# Substitutions in an antibody Fv modeled against ParE

The target was plasmid stabilization system protein ParE from an unclassified Flavobacterium.

Target sequence: MEKNLKVVWTDTAKNHLKTIFNYYKEKSIQGANNIKSEILGTTKNIHFREQYQRDEIEPEYRRIIVRDYKILYFVKDEVIYISKIFSTKRNL

Starting Fv, numbered sequentially along each chain: VH: QVQLVQSGAEVKKPGASVKLSCKASGFTLRSSDISWVRQAPGQGLEWMGEIFSKRGKTNYAQKFQGRVTITADTSTSTAYMELSSLRSEDTAVYYCARENFLFSSGESGVPALTLDSWGQGTLVTVSS VL: DIQMTQSPSSLSASVGDKVTITCHASQGISDDLAWYQQKPGKAPKPLIYAASNLQSGVPSRFSGGGSGADYTLTISSLQPEDFATYYCQQYYDLPLTFGQGTKVEIK

Backbone model:
Amino acid sequence: MEKNLKVVWTDTAKNHLKTIFNYYKEKSIQGANNIKSEILGTTKNIHFREQYQRDEIEPEYRRIIVRDYKILYFVKDEVIYISKIFSTKRNL
Amino acid sequence: QVQLVQSGAEVKKPGASVKLSCKASGFTLRSSDISWVRQAPGQGLEWMGEIFSKRGKTNYAQKFQGRVTITADTSTSTAYMELSSLRSEDTAVYYCARENFLFSSGESGVPALTLDSWGQGTLVTVSS
Amino acid sequence: DIQMTQSPSSLSASVGDKVTITCHASQGISDDLAWYQQKPGKAPKPLIYAASNLQSGVPSRFSGGGSGADYTLTISSLQPEDFATYYCQQYYDLPLTFGQGTKVEIK
Repeated sequence: MEKNLKVVWTDTAKNHLKTIFNYYKEKSIQGANNIKSEILGTTKNIHFREQYQRDEIEPEYRRIIVRDYKILYFVKDEVIYISKIFSTKRNL
Repeated sequence: QVQLVQSGAEVKKPGASVKLSCKASGFTLRSSDISWVRQAPGQGLEWMGEIFSKRGKTNYAQKFQGRVTITADTSTSTAYMELSSLRSEDTAVYYCARENFLFSSGESGVPALTLDSWGQGTLVTVSS
Repeated sequence: DIQMTQSPSSLSASVGDKVTITCHASQGISDDLAWYQQKPGKAPKPLIYAASNLQSGVPSRFSGGGSGADYTLTISSLQPEDFATYYCQQYYDLPLTFGQGTKVEIK
């Protein structure tokens, strides 16, 4: 049984989540908290390097879809790095 | 260094209005949100409202709805709060504070919204 | 509105004591809770965010805990500079609301 890999956020991904949070917060703080929790819950459940498929555009990353957001991660030295989060439908 | 510098103390009569300023430095006001919080003498903290500086959208606590106006001028990096129809119970120290989205220093990263930088406060005294 | 109730309203303790302050929310707030320290004549200073995470520069004797509707702030070994009033604050929903405060006095 493979052991769960540690999940670490890059500064770039942290800033992306901040931008997303602030976008929703302008509408409602509860909506912002909901998307925050959904993204964090999804990334917390990444345990294995090949758990999600490779991104078609940037295949060095693996991708997760949450609503219309794409979350990109890669694995290095047995650590999962959350690297980018961006909207597939809007610029934020 | 993040800093919020507020305008000086005010003395007002009942029925008047007051407009307080909060000048930001060390961060970009356009990309930040500002809360206003007051504290009556010997009392706790009371949130009045906030402004999303980029688009100027505001949210006010219902207690102040109709009496408070919060604005921001991103060209001068200054937020404002105006309170009208002043009463003696509006005597308080008024703070502006930056709302910030933080990640913990831990590897898992736990984001939070906090009031992470506060102005020095402005005393408004309402007396006849 | 989410009401925040702190206990106790005040306390006296000796240097070196363990102090625990509780904060009860009128509904679950999903760890969207901050703690602030305020000394007389000063603006509040953030201590803890997301229920349990120390703000940068805050001594490790401070810790936060709890979940759901019930949260705690603990000072493991009270120091003279910890004389202050402490506030919890929820940011789960608007309006943002604070507890009424807990005044900590050093014997």

All structures and binding outcomes are predictions from a modeled interface, not measurements.

## Heavy-chain p.Arg55Phe

The predicted effect of heavy-chain p.Arg55Phe, in CDR-H2, was negative. The substitution exchanged a flexible, positively charged side chain for an aromatic ring. Neither the starting Fv nor this candidate could be placed reliably on the target, so no contacts explained the result. The starting Fv remained the parent sequence.

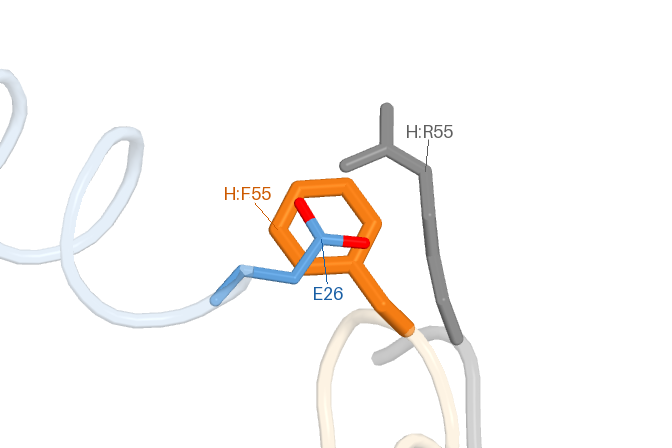
Heavy-chain p.Arg55Phe with target Glu26, showing the old side chain in gray, the new one in orange and the target residue in blue. Each close-up shows one of several predicted models, with close polar atoms joined by dashes; the text counts only contacts that most of the models share.

## Heavy-chain p.Asp33Asn / light-chain p.Tyr91Trp

The candidate carrying heavy-chain p.Asp33Asn / light-chain p.Tyr91Trp was predicted to bind far more tightly. A defined binding mode emerged, with heavy-chain Asn33 (CDR-H1) grazing target Asn22 and Lys25, and light-chain Trp91 (CDR-L3) grazing target Lys25, Ile29 and Asn33. Such marginal contacts did not explain the size of the gain, and neither substitution was tested alone. Both entered the parent sequence.

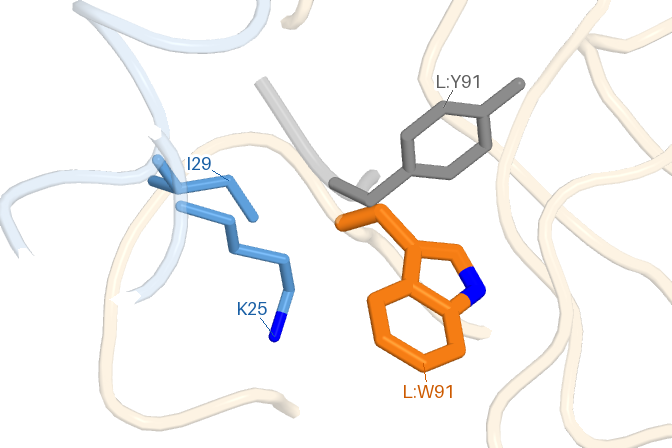
Light-chain p.Tyr91Trp with target Lys25 and Ile29.

## Heavy-chain p.Phe52Glu/p.Phe103Leu

Heavy-chain p.Phe52Glu/p.Phe103Leu had a strongly negative predicted effect. In the parent sequence, heavy-chain Phe52 (CDR-H2) lay against target Lys25 and Glu26, and heavy-chain Phe103 (CDR-H3) against target Trp9, Lys14 and Leu17. The candidate no longer adopted a reliable orientation and was discarded. A carboxylate near target Glu26, a smaller nonpolar surface near target Trp9, or both may have been responsible.

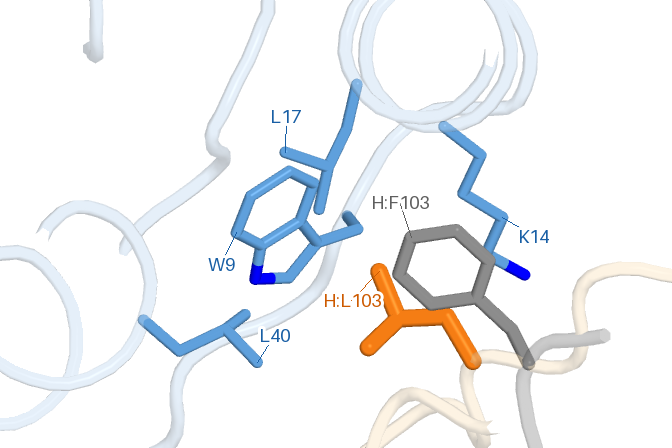
Heavy-chain p.Phe103Leu with target Trp9, Lys14, Leu17 and Leu40.

## Heavy-chain p.Phe52Trp/p.Val110Glu

With heavy-chain p.Phe52Trp/p.Val110Glu, the Fv was predicted to bind far more weakly. One substitution enlarged the ring beside target Lys25 and Glu26; the other put a charge on a CDR-H3 position that had only brushed target Lys36. The modeled complex was too uncertain to reveal which was at fault, and the parent sequence was retained.

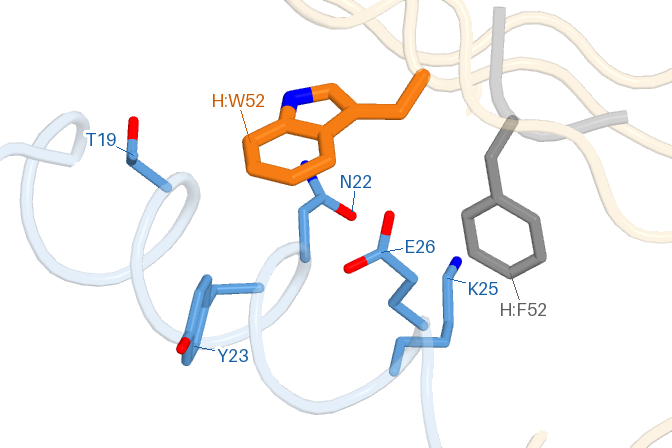
Heavy-chain p.Phe52Trp with target Thr19, Asn22, Tyr23, Lys25 and Glu26.

## Heavy-chain p.Asn33Asp / light-chain p.Asp32Asn

For heavy-chain p.Asn33Asp / light-chain p.Asp32Asn, the predicted effect was positive. The restored heavy-chain Asp33 turned a marginal contact with target Lys25 into a salt bridge. In CDR-L1, light-chain Asn32 hydrogen-bonded to target Lys36, whereas the aspartate had bonded to target Asn33. The light-chain Trp91 backbone also gained a hydrogen bond to target Asn33, and light-chain Asp93 settled against target Gln30.

Charge pairing and the rearranged polar contacts may both have contributed. The candidate became the parent sequence, now differing from the start only by light-chain p.Asp32Asn/p.Tyr91Trp.

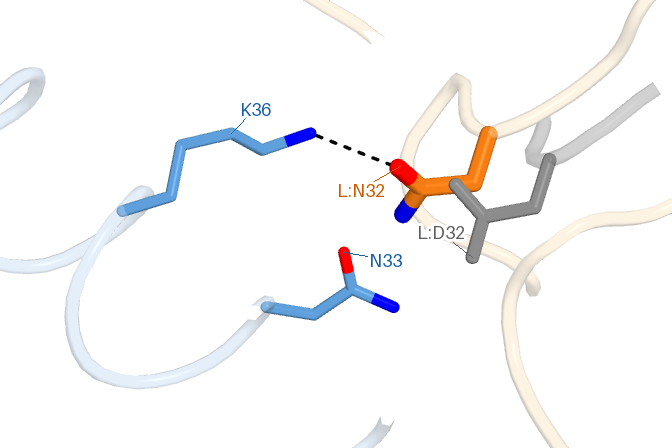
Light-chain p.Asp32Asn with target Asn33 and Lys36.

## Heavy-chain p.Gly109His / light-chain p.Tyr92Asn

Heavy-chain p.Gly109His / light-chain p.Tyr92Asn left predicted binding essentially unchanged. Heavy-chain position 109, in CDR-H3, made no persistent target contact with either residue. Light-chain Tyr92 had formed a backbone hydrogen bond to target Asn33, while its replacement only skimmed target Ile29, Gln30 and Asn33. New packing between light-chain Trp91 and target Ile29 may have compensated. Neither substitution was kept.

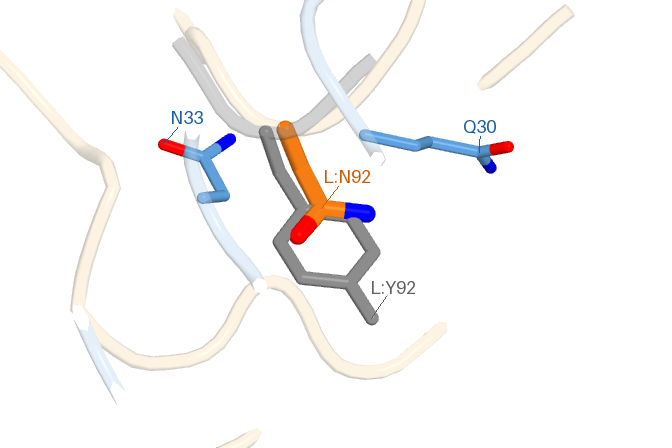
Light-chain p.Tyr92Asn with target Gln30 and Asn33.

## Heavy-chain p.Lys57His/p.Phe103Ile

The heavy-chain p.Lys57His/p.Phe103Ile candidate was predicted to bind more weakly. In CDR-H2, heavy-chain His57 still rested on target Glu26 but lacked the lysine's hydrogen bond to that residue's backbone. Heavy-chain Ile103 kept contact with target Lys14 and lost target Trp9 and Leu17. Both replacements probably had too little reach, although their contributions could not be separated. The parent sequence stood.

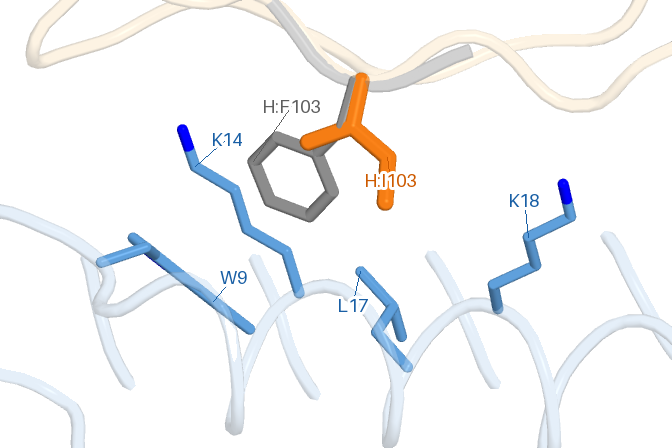
Heavy-chain p.Phe103Ile with target Trp9, Lys14, Leu17 and Lys18.

## Light-chain p.Leu94Asp

The predicted effect of light-chain p.Leu94Asp, in CDR-L3, was neutral. The leucine had packed against target Ile29, which the aspartate scarcely reached. Because a charged residue could replace the hydrophobic one at little cost, this contact appeared to contribute little. The substitution was not carried forward.

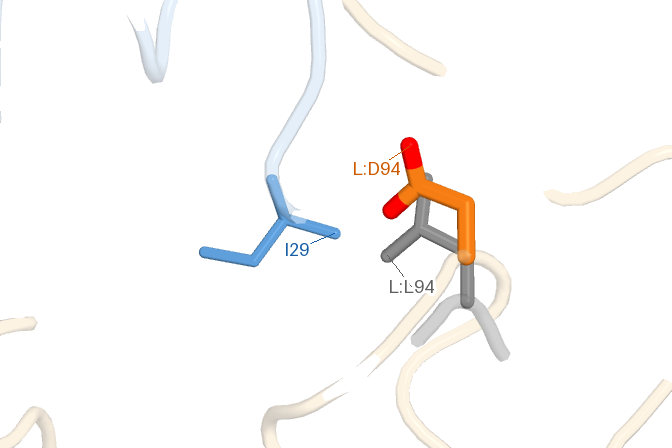
Light-chain p.Leu94Asp with target Ile29.

## Heavy-chain p.Phe52Ser

An Fv bearing heavy-chain p.Phe52Ser was predicted to bind about as tightly as the parent sequence. Ring packing against target Lys25 and Glu26 gave way to a serine hydrogen bond with that glutamate. Heavy-chain Lys57 gained a hydrogen bond to the target Lys27 backbone, but heavy-chain Asp33 now lay near the like charge of target Glu26. These gains and losses plausibly canceled, and phenylalanine was retained.

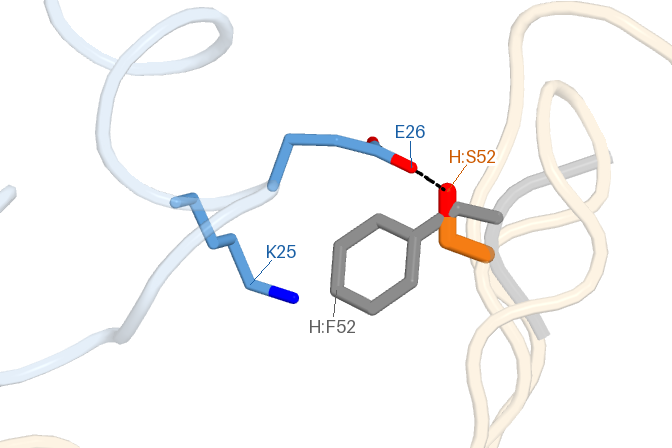
Heavy-chain p.Phe52Ser with target Lys25 and Glu26.

## Light-chain p.Trp91His

Light-chain p.Trp91His had a negative predicted effect. Its backbone hydrogen bond to target Asn33 survived, but hydrogen bonds were lost between heavy-chain Asn100 and target Lys18 and between light-chain Asp93 and target Gln30. Light-chain Tyr92 gained packing and a hydrogen bond with target Gln30, evidently without making up the difference. The larger indole may help position the surrounding loops, and it stayed in the parent sequence.

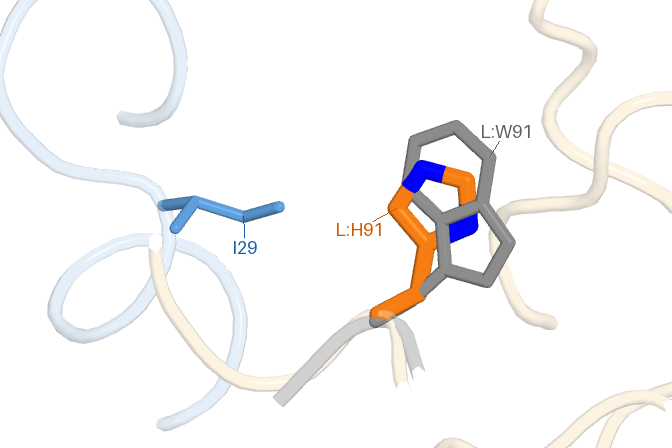
Light-chain p.Trp91His with target Ile29.

## Heavy-chain p.Ala112Gly

With heavy-chain p.Ala112Gly, in CDR-H3, the candidate was predicted to bind more tightly. Alanine and glycine each made only glancing contact with target Lys36, so the contacts did not explain the gain. Removing the methyl group may have allowed a more comfortable loop conformation. The substitution joined the parent sequence.

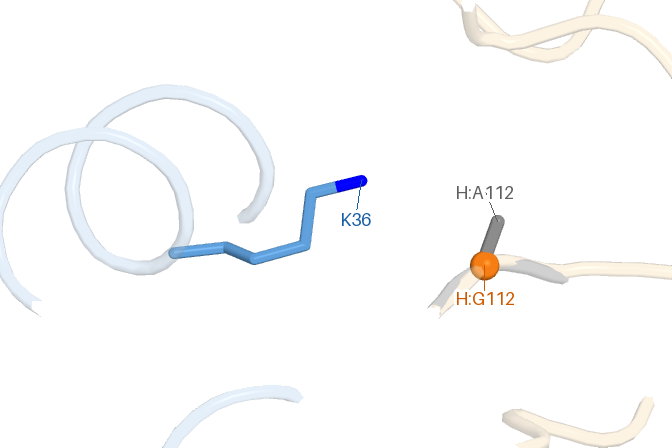
Heavy-chain p.Ala112Gly with target Lys36.

## Heavy-chain p.Glu99Gln/p.Phe103Tyr

The predicted effect of heavy-chain p.Glu99Gln/p.Phe103Tyr, both in CDR-H3, was negative. Neutralizing heavy-chain Glu99 reduced its salt bridge with target Lys25 to a hydrogen bond. Heavy-chain Tyr103 bonded to the target Lys14 backbone and still lay against target Lys14 and Leu17, but lost target Trp9. Heavy-chain Phe101 also lost its packing with target Leu17, and heavy-chain Ser104 its backbone hydrogen bond to target Lys14. The missing charge or the added hydroxyl could have been costly; neither substitution was kept.

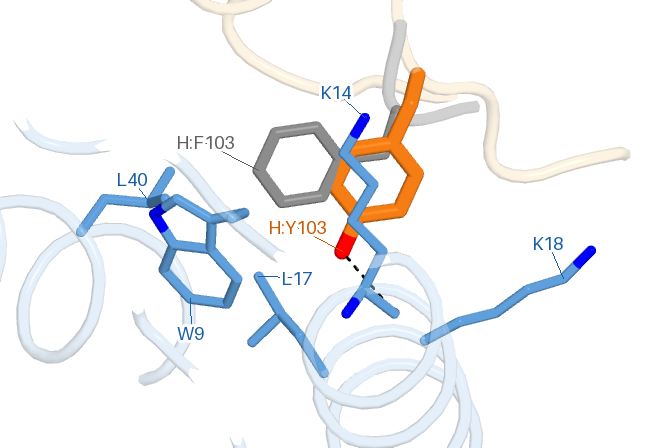
Heavy-chain p.Phe103Tyr with target Trp9, Lys14, Leu17, Lys18 and Leu40.

## Heavy-chain p.Lys57Trp/p.Pro111Phe

The heavy-chain p.Lys57Trp/p.Pro111Phe candidate was predicted to bind far more weakly. Tryptophan stayed against target Glu26 but lost the lysine's hydrogen bonds to the target Glu26 and Lys27 backbone. In CDR-H3, phenylalanine added target Leu17 and Phe21 to the proline's packing partners, target Lys36 and Leu40, but gave up a backbone hydrogen bond to target Lys36.

Heavy-chain Asn100, Phe101 and Ser104 also lost interactions with target Lys18, Lys36 and Lys14, respectively, while light-chain Tyr92 gained contacts with target Gln30 and Asn33. Added aromatic surface apparently could not replace the disrupted network, and the candidate was discarded.

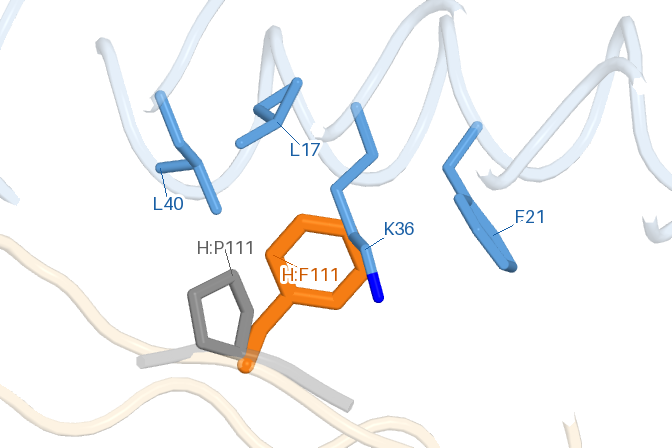
Heavy-chain p.Pro111Phe with target Leu17, Phe21, Lys36 and Leu40.

## Heavy-chain p.Glu99Gln/p.Glu107Lys

For heavy-chain p.Glu99Gln/p.Glu107Lys, the predicted effect was negative. The salt bridge to target Lys25 again became a hydrogen bond. Further along CDR-H3, heavy-chain Lys107 still touched target Lys6, but brought a like charge where glutamate had formed a salt bridge. Heavy-chain Ser104 and Leu113 lost interactions with target Lys14 and Ile29, respectively, although light-chain Tyr92 gained a backbone hydrogen bond to target Asn33. Poorer charge complementarity was a likely cause. The parent sequence was retained.

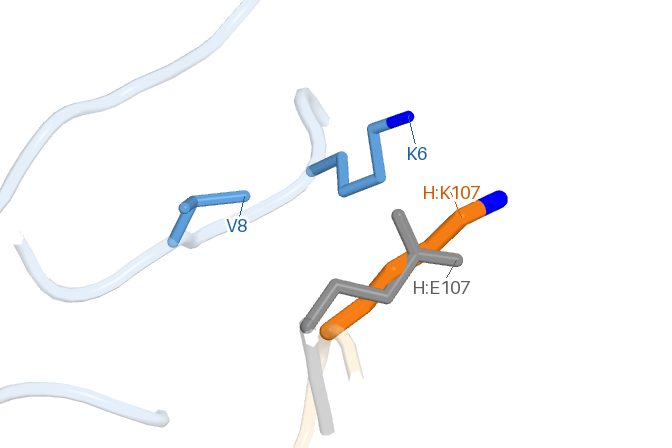
Heavy-chain p.Glu107Lys with target Lys6 and Val8.

## Heavy-chain p.Phe103Tyr/p.Gly112Ile

Heavy-chain p.Phe103Tyr/p.Gly112Ile had a strongly negative predicted effect. Tyrosine kept target Lys14 but lost target Trp9 and Leu17, and isoleucine made no lasting contact where glycine had brushed target Lys36. Target Lys36 also lost its packing with heavy-chain Phe101 and its hydrogen bond to the heavy-chain Pro111 backbone, and heavy-chain Glu107 no longer packed against target Lys6. Despite a light-chain Tyr92 backbone bond gained with target Asn33, the scattered losses suggested that added bulk had displaced CDR-H3. The candidate was not kept.

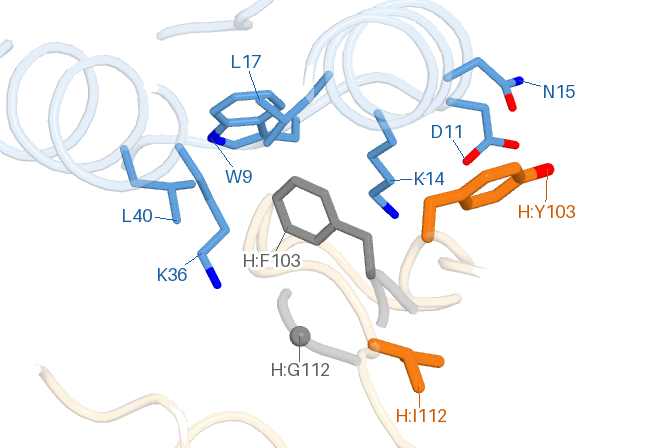
Heavy-chain p.Phe103Tyr/p.Gly112Ile with target residues including Trp9, Lys14, Leu17 and Lys36.

## Heavy-chain p.Gly112Ala/p.Leu113Pro

With heavy-chain p.Gly112Ala/p.Leu113Pro, the Fv was predicted to bind more weakly. Alanine, like glycine, hardly reached target Lys36. Heavy-chain Leu113 had spanned target Phe21, Lys25 and Ile29, whereas proline met only the first. Hydrogen bonds from the heavy-chain Ser104 backbone to target Lys14 and from light-chain Asn32 to target Lys36 also disappeared. Alanine had already fared worse than glycine here, so the cost of proline itself remained uncertain. The parent sequence was unchanged.

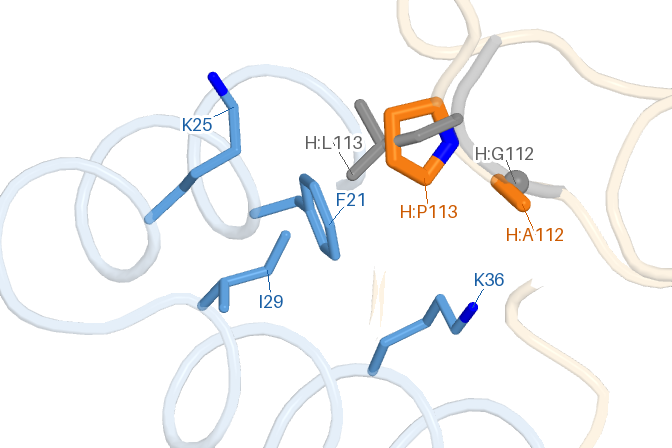
Heavy-chain p.Gly112Ala/p.Leu113Pro with target Phe21, Lys25, Ile29 and Lys36.

## Heavy-chain p.Ala112Gly / light-chain p.Asp32Asn/p.Tyr91Trp

The best design overall carried heavy-chain p.Ala112Gly / light-chain p.Asp32Asn/p.Tyr91Trp. It was predicted to bind far more tightly than the starting Fv, through a confidently modeled interface.

Final sequence: VH: QVQLVQSGAEVKKPGASVKLSCKASGFTLRSSDISWVRQAPGQGLEWMGEIFSKRGKTNYAQKFQGRVTITADTSTSTAYMELSSLRSEDTAVYYCARENFLFSSGESGVPGLTLDSWGQGTLVTVSS VL: DIQMTQSPSSLSASVGDKVTITCHASQGISDNLAWYQQKPGKAPKPLIYAASNLQSGVPSRFSGGGSGADYTLTISSLQPEDFATYYCQQWYDLPLTFGQGTKVEIK

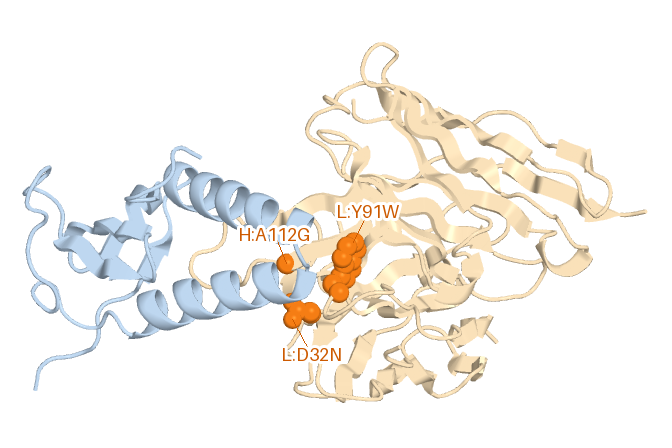
The whole final complex, with the target in pale blue, the Fv in pale orange and side chains that differ from the start as orange spheres.

The predictions favored a nonpolar CDR-H3 surface laid across a largely helical, lysine-rich site. Heavy-chain Phe101, Phe103, Pro111 and Leu113 together covered target Trp9, Leu17, Phe21, Ile29 and Leu40, along with neighboring lysines. Every candidate replacing heavy-chain Phe103 fared worse, although each carried a second substitution.

Around this surface, the favored design supplied complementary charges: heavy-chain Asp33 and Glu99 for target Lys25, heavy-chain Glu107 for target Lys6, and heavy-chain Arg55 for target Glu26. Heavy-chain Lys57 provided a long hydrogen-bond donor to the target backbone. Further hydrogen bonds linked heavy-chain Asn100 and the heavy-chain Ser104 backbone to target Lys18 and Lys14, and light-chain Asn32 and Asp93 to target Lys36 and Gln30, respectively.

Single substitutions favored glycine over alanine at heavy-chain 112, arginine over phenylalanine at heavy-chain 55, and tryptophan over histidine at light-chain 91. Serine at heavy-chain 52 and aspartate at light-chain 94 were tolerated. On the less direct evidence of paired substitutions, the predictions argued against removing the CDR-H3 acids, enlarging heavy-chain positions 111 and 112, or trading hydrogen bonds for aromatic bulk.